Designing a minibinder against N-(5'-phosphoribosyl)anthranilate isomerase

The target was N-(5'-phosphoribosyl)anthranilate isomerase from Alphaproteobacteria.

Target sequence: MRRRKSRRLGRGASRPDLPSHLPSQSRCRTMLTQIYEVATPAEAEAISAIGVDHVGVLVGDGAFPRELPVSEAAAVMEAIRGPSVLSALFLSPDVAMIERMARELRPPIVHLGASNELLAPDHVSALRRSLPGVRFMRSVPVTGPEALQVARAYDGIVEWILLDSHRVGDPQIGAQGVTHDWSISRTIVETVRTPVILAGGLGPDNVKEAIRSVQPAGVDSKTKTDSEGTHSKDLVKVQAFNRAAKNG

Starting binder: MPTPEQQRRFRRLVRRYLAMLREEGLSPAERRRRARAYAREAAAILGPRFTEEKAQRVMRELGHRFGLDR

This is the structural model for those sequences.
């Protein structure tokens, strides 16, 4: 949109001389970045200052490793700077617990990570009705072609579908099978209307290729942005991941 | 939908299962045998509509999420 003048020049402007193709105008989106598992206010402050869009926190009652209670998650949320927002991940399928904790924490995003076998689309719709103003993200593991039907069941129910692109329980994968999951993830992106966040083994070194292959609305990193052998975030890796995702 | 009691029992089961996956010295066969037993217990807790096959998938996904694969 450069020249309003050609339109105003009273000439029915811009007809024959305009480029006939517009390679970048259709459907461009800013790539969303999401970082899990942020556990401290200091991490949240630094990661949000880097420009990560979603600061991901694991919340619960201690049934799963590294769950933060609501009080600690609230401190993390208060430390976020700029336009970044907290994404509160619940691994529990306990809808009443999720609702109670989300009402107390008041996160902008409730991310539902429980198995789709335990937390069905109807449960998610009900939870959404009970938490007005909250946006929802639903995890769908990509273990085979059936992931498409699972993702379709959430289409129109949540604001994001997160695809965990990894092979669950397949010991034959070895070094060679990892990229297979991206073809299924690409099919899901092309089929559902809900924005898709791609997850599963993403880090600075592979996120550009993942974006090219899958064309998601966003990308998520957890293990590949931790300090090696820890569950603490490595800010150098987080910055590299964020830059690679947003410049690809 | 599981009752509150079923959900509490399931949470306790999950803690035991993840602890078992962290045990050293288990053979792969013994680990798989115990994992199947946990899946059967999960199905029993959550009711007849939660099949053993579904329970096995759920438990496998949990192990993978925490880097405790099979």

All structures and binding effects here were predicted by computation, not measured.

Trial 1. L18→Q + R60→Y + R70→E. Binder L18 (helix 1) rested on target P65, binder R60 (helix 3) grazed target V168, and the terminal R70 had no steady partner. Together the mutations were predicted to weaken binding greatly. The variant could not be placed reliably, so losing leucine's nonpolar contact was only a possible cause.

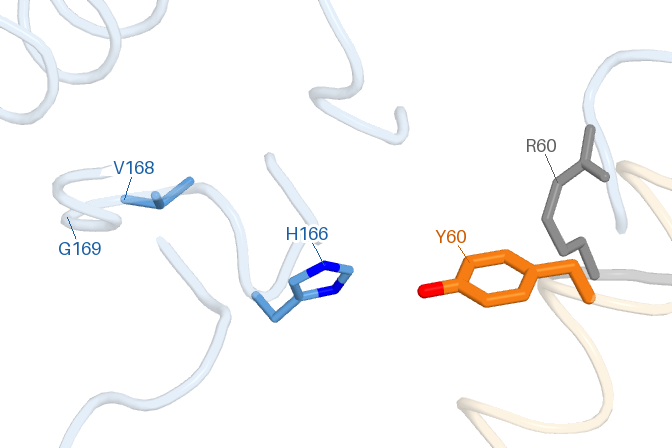
R60→Y is shown near target H166, V168 and G169, with the old side chain gray, the new one orange and target residues blue. Dashes in these pictures mark polar contacts in a single prediction; the text goes by what most predictions agree on, which may be fewer bonds.

Trial 2. F66→R. Binder F66 (helix 3) lay against target F64, P65 and L91. When arginine was introduced, predicted binding was much weaker. No dependable pose emerged; this hydrophobic patch probably accommodated a charged side chain poorly.

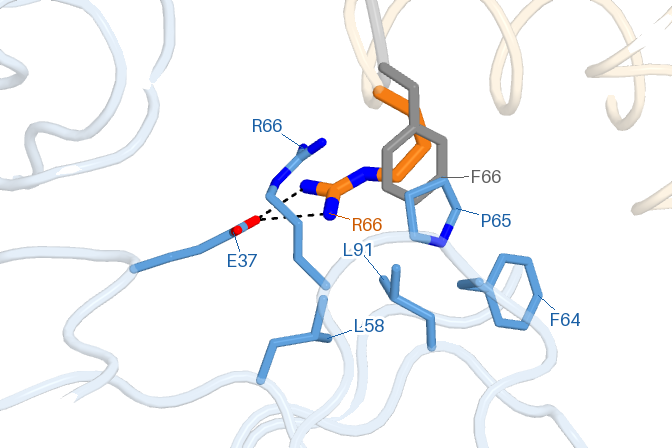
F66→R is shown with target F64, P65, R66 and L91.

Trial 3. F10→L + R57→E + R70→D. Binder F10 (helix 1) touched target L118, binder R57 (helix 3) formed a salt bridge with target E117, and the terminal R70 was unengaged. Introducing these mutations was expected to lower binding sharply. The pose was uncertain. Repulsion between the new E57 and target E117 was plausible, but was not tested alone.

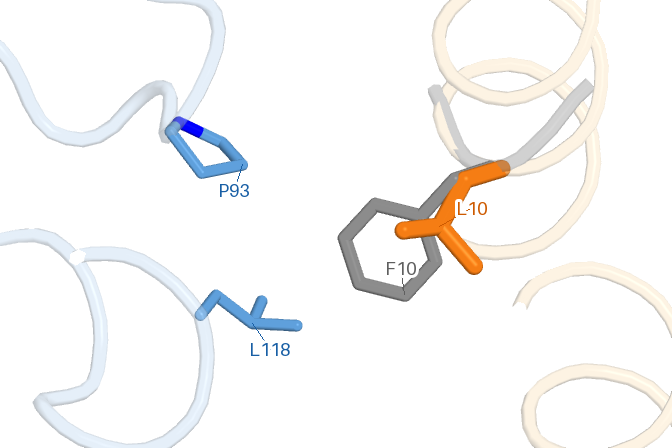
F10→L is overlaid on the earlier pose beside target P93 and L118.

Trial 4. R15→N + E61→Y + R70→L. Binder R15 (helix 1) leaned on target A63, binder E61 (helix 3) brushed target S115 and P141, and the terminal R70 held no lasting contact. The variant was predicted to bind more loosely than the running best. Without a trustworthy pose, no single mutation could be blamed.

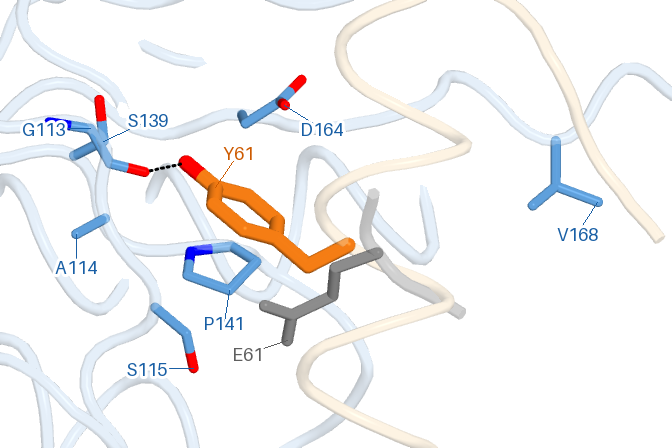
E61→Y is shown with target S115, P141 and V168.

Trial 5. L46→G. Binder L46 (helix 2) only just reached target L118. The mutation was likely a wash, and the starting design remained the running best. Glycine made no steady contact, and binder F50 lost touch with target E117, suggesting that neither interaction contributed much.

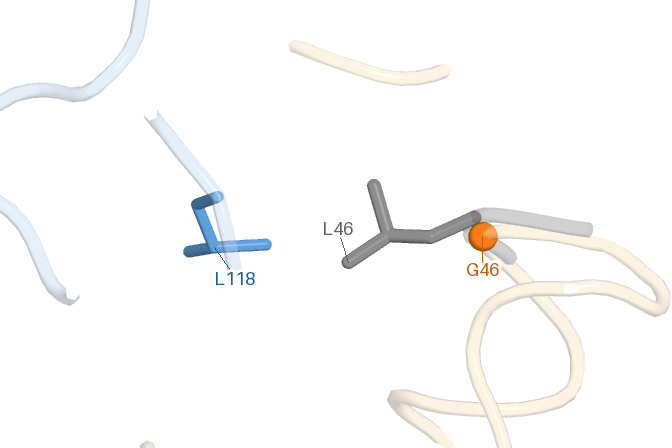
L46→G is shown beside target L118.

Trial 6. R65→Y. Binder R65 (helix 3) lay along target L91 and hydrogen-bonded to the backbone of target G113. Tyrosine here was predicted to strengthen binding greatly, and the variant became the running best. Y65 hydrogen-bonded to target E37, packed against target L89, L91 and K222, and bonded to K222 through its own backbone. Tyrosine probably suited this mixed site by offering a ring to the leucines and a hydroxyl to the carboxylate.

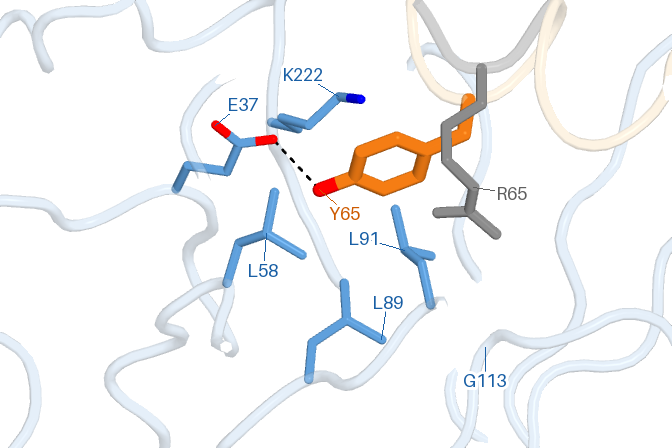
R65→Y is shown with target E37, L89, L91, G113 and K222.

Trial 7. R11→K + V14→Y + R15→Q. In binder helix 1, R11 formed salt bridges with target D61 and D94, V14 touched target F64, and R15 hydrogen-bonded to the target backbone at G62 and A63. When these mutations entered the running best, modelled binding fell steeply. K11 lost the D94 bridge and Q15 lost the backbone bonds, while Y14 still met F64. Weaker polar anchoring or tyrosine's bulk may have been responsible.

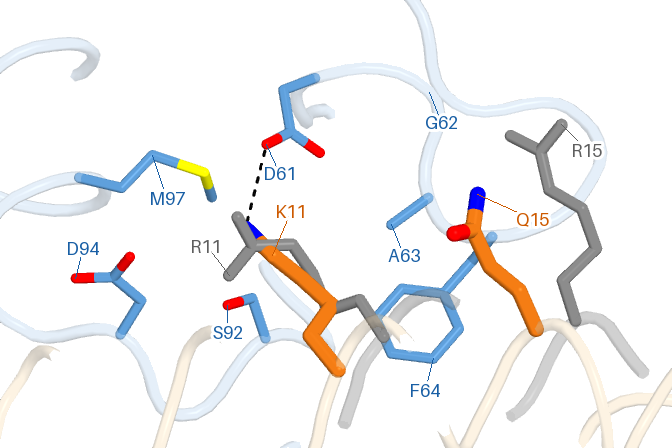
R11→K and R15→Q are shown with target D61, G62, A63 and D94.

Trial 8. F50→Y. Binder loop residue F50 sat against target E117 and L118. Introducing tyrosine was expected to leave binding about the same, and it was not kept. Y50 retained only the L118 contact, so the hydroxyl apparently offered no net benefit.

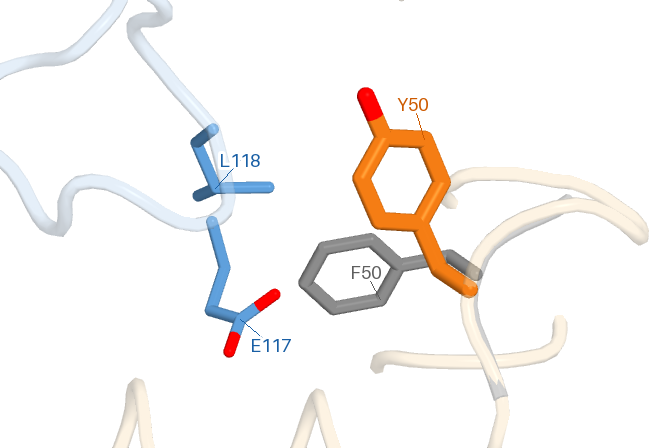
F50→Y is shown with target E117 and L118.

Trial 9. M1→P + R11→H + F66→Y. The binder's terminal M1 touched target H123, its R11 bridged target D61 and D94, and its F66 covered target F64, P65, R66 and L91. Predicted binding was on par with the running best, which stayed. P1 still touched H123, H11 exchanged the salt bridges for a hydrogen bond to target S92, and Y66 left F64 but bonded to the P65 backbone. Another aromatic ring at binder position 66 seemed tolerable, although opposing effects could have cancelled.

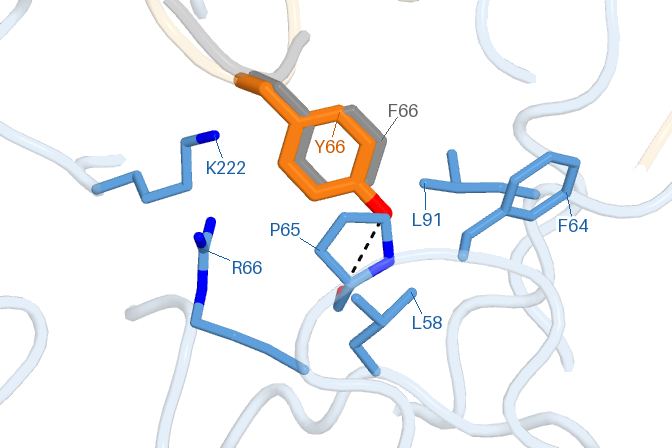
F66→Y is shown with target F64, P65, R66 and L91.

Trial 10. H64→L. Binder H64 (helix 3) hydrogen-bonded to target D164 and H166. The mutation was likely a setback. Leucine merely skimmed H166, and a nonpolar side chain probably fitted these polar surroundings poorly.

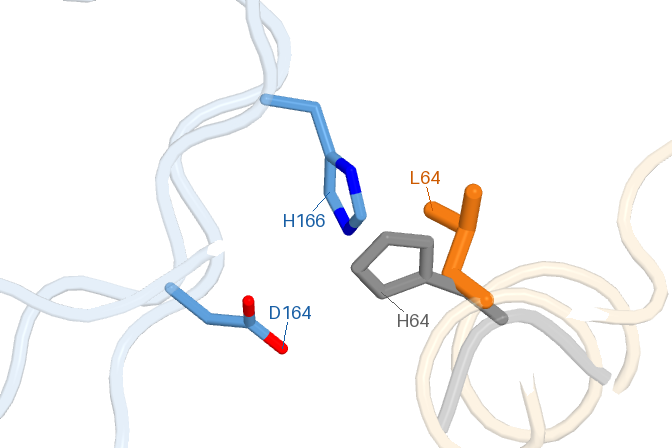
H64→L is shown with target D164 and H166.

Trial 11. R11→H + K54→I + H64→R. Binder R11 bridged target D61 and D94, binder K54 (helix 3) touched target E117, and binder H64 bonded to target D164 and H166. The combination was predicted to strengthen binding and became the running best. In a shifted pose, H11 hydrogen-bonded to target D61 and S92, I54 stayed against E117, and R64 had no steady partner. Binder P2 also gained contacts with target L118 and H123. The new seating may have outweighed the lost bonds, but no mutation could be credited alone.

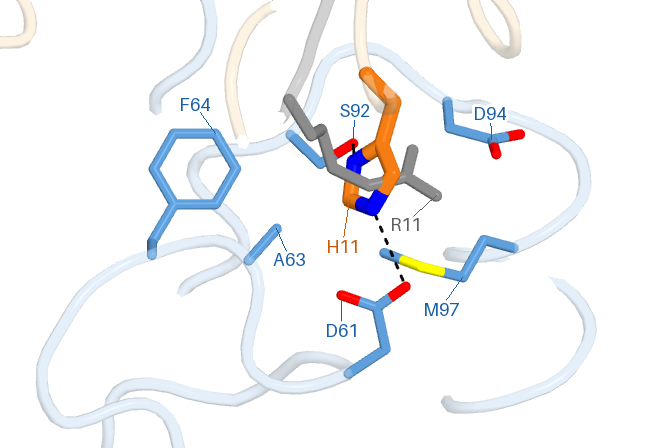
R11→H is shown with target D61, A63, S92, D94 and M97.

Trial 12. M1→P. Binder M1 now lay against target A120, D122 and H123. When proline was introduced, computed binding weakened. P1 reached only H123, and neighboring P2 lost its hold on target L118 and H123. Methionine's reach perhaps mattered more here than in trial 9, where it had touched only H123.

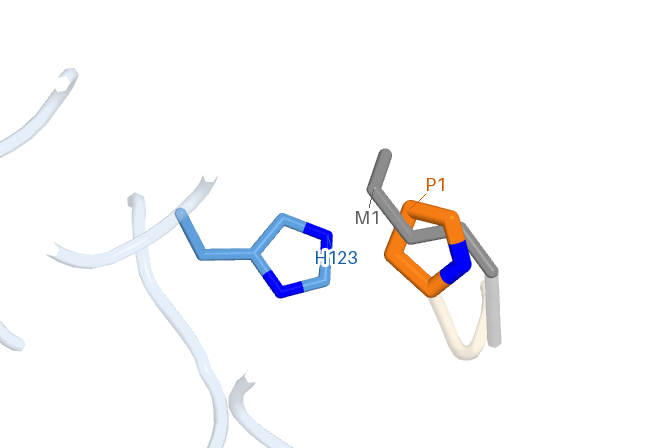
M1→P is shown beside target H123, with the old binder overlaid on the new pose.

Trial 13. P2→K + L18→I + Y65→F. Binder P2, in the opening loop, contacted target L118 and H123, binder L18 touched target F64, and binder Y65 bonded to target E37. Introducing these mutations was predicted to lower binding greatly. K2 lost steady contact, I18 moved to target P65, and F65 packed against target L89 and L91 without the E37 bond. The missing hydroxyl and the disturbed N-terminus were both plausible causes.

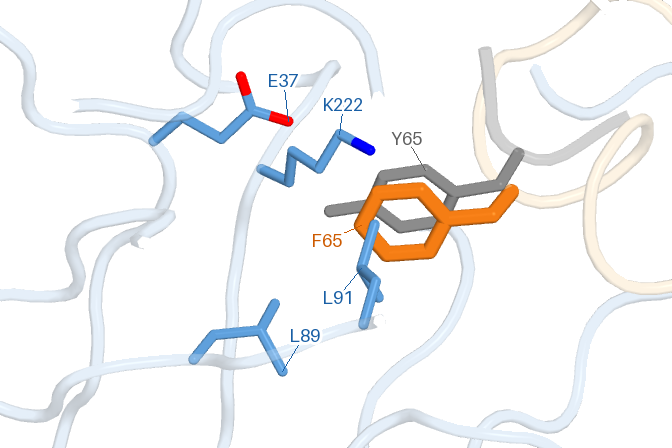
Y65→F is shown with target E37, L89, L91 and K222.

Trial 14. V58→I. Binder V58 (helix 3) touched target S115. The variant's predicted affinity roughly matched the running best, and it was not adopted. Isoleucine also reached target E117 and L118, but the broader contact brought no evident gain.

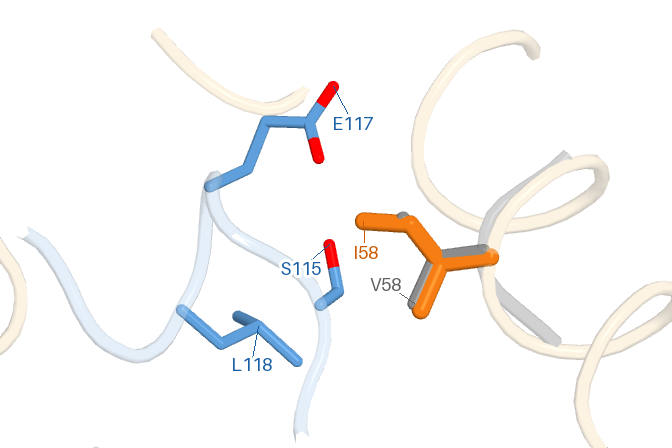
V58→I is shown with target S115, E117 and L118.

Trial 15. A44→P. Binder A44 (helix 2) had no consistent target contact. The mutation was likely a setback. Proline made none either, but the pose moved and binder P2 lost target L118 and H123. Lacking a backbone amide hydrogen, proline may have distorted the helix and acted indirectly.

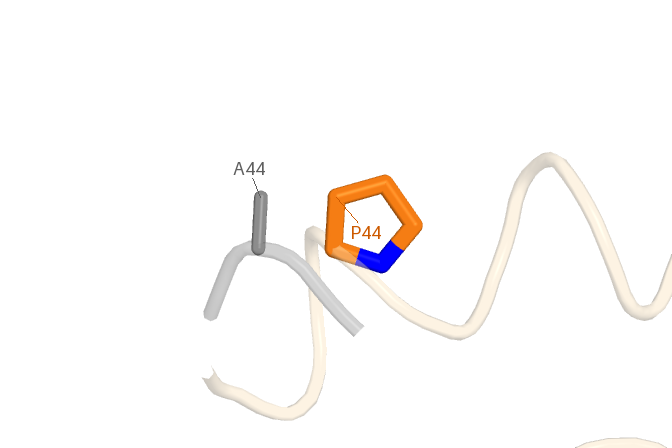
A44→P is shown with no target residue close enough to draw.

Trial 16. Q7→R. Binder Q7 (helix 1) touched target P93 and V95 and hydrogen-bonded to target H123 and the L118 backbone. Arginine here was predicted to weaken binding severely. It bonded to the P93 and L118 backbones but lost V95 and H123, while the binder's N-terminus shed contacts. A long, charged side chain may have fitted this partly nonpolar site badly.

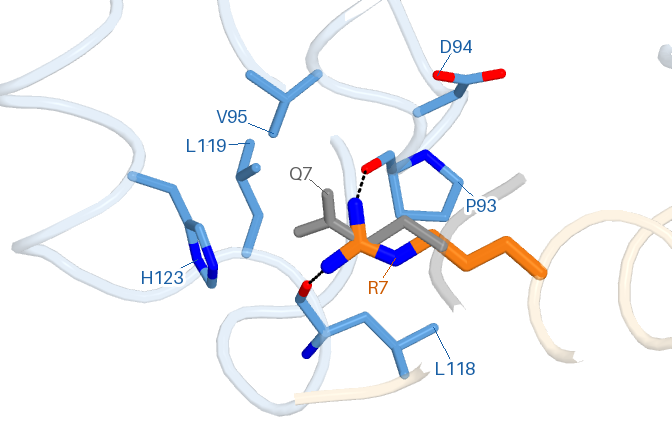
Q7→R is shown with target P93, V95, L118 and H123.

Trial 17. Q7→V + A44→P + R70→E. Binder Q7 contacted target P93, V95, L118 and H123, whereas binder A44 and R70 had no steady partners. When these mutations were introduced, predicted binding improved, and all were kept. The pose shifted: V7 rested on target P93, while binder M1, P4 and H11 gained target V95, D94 and F64, respectively. P44 and E70 stayed unengaged. Compact valine may have allowed this seating, but it was never tested alone, and the contacts did not explain why proline was now tolerated.

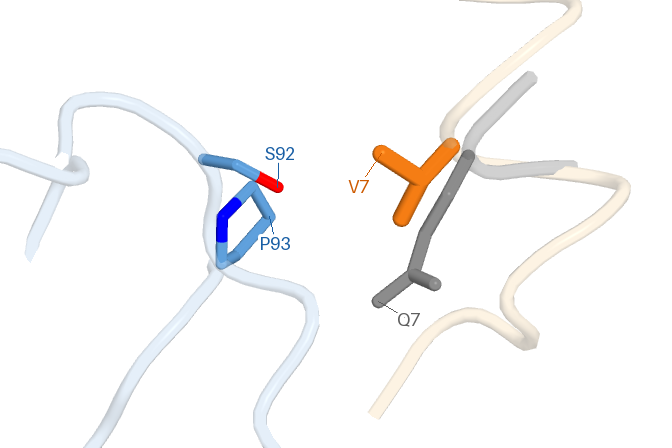
Q7→V is shown with target S92 and P93, with the old binder overlaid on the new pose.

The best design overall came from trial 17 and was predicted to bind far better than the start, with a confidently modelled interface. It carried Q7→V + R11→H + A44→P + K54→I + H64→R + R65→Y + R70→E.

Final binder: MPTPEQVRRFHRLVRRYLAMLREEGLSPAERRRRARAYAREAAPILGPRFTEEIAQRVMRELGRYFGLDE

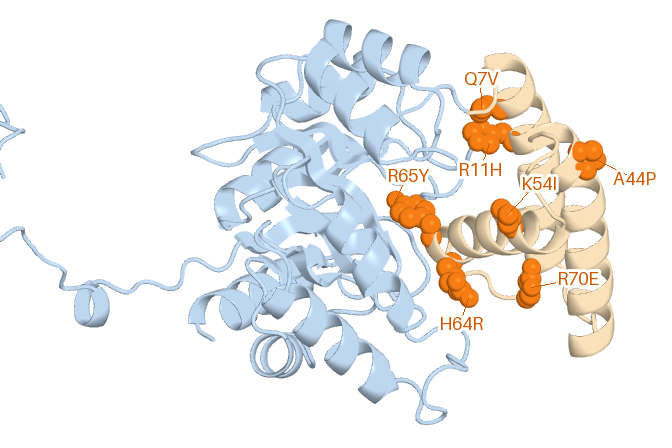
The final complex is shown with the target pale blue, the binder pale orange and side chains that differ from the start as orange spheres.

The predictions favored adjacent aromatic residues on binder helix 3. Tyrosine at 65, the only mutation to help on its own, joined packing on target L89 and L91 with a hydrogen bond to target E37. A ring at 66 covered the patch around target F64, P65 and L91, supported by nonpolar binder V14, L18 and L62. Around target E117 and L118, the preferred design placed hydrophobic side chains at binder positions 50, 54 and 58 and a positive charge at 57. Near the binder's N-terminus, the predictions favored methionine at 1 and, on evidence from combined mutations only, proline at 2, valine at 7, and hydrogen-bonding side chains such as histidine at 11 and arginine at 15.

The predictions disfavored arginine at binder position 7 or 66 and leucine at 64, as well as combinations that reversed the charge at 57 or removed the hydroxyl at 65. Proline at 1 or 44 was unfavorable alone, though each was tolerated alongside other mutations.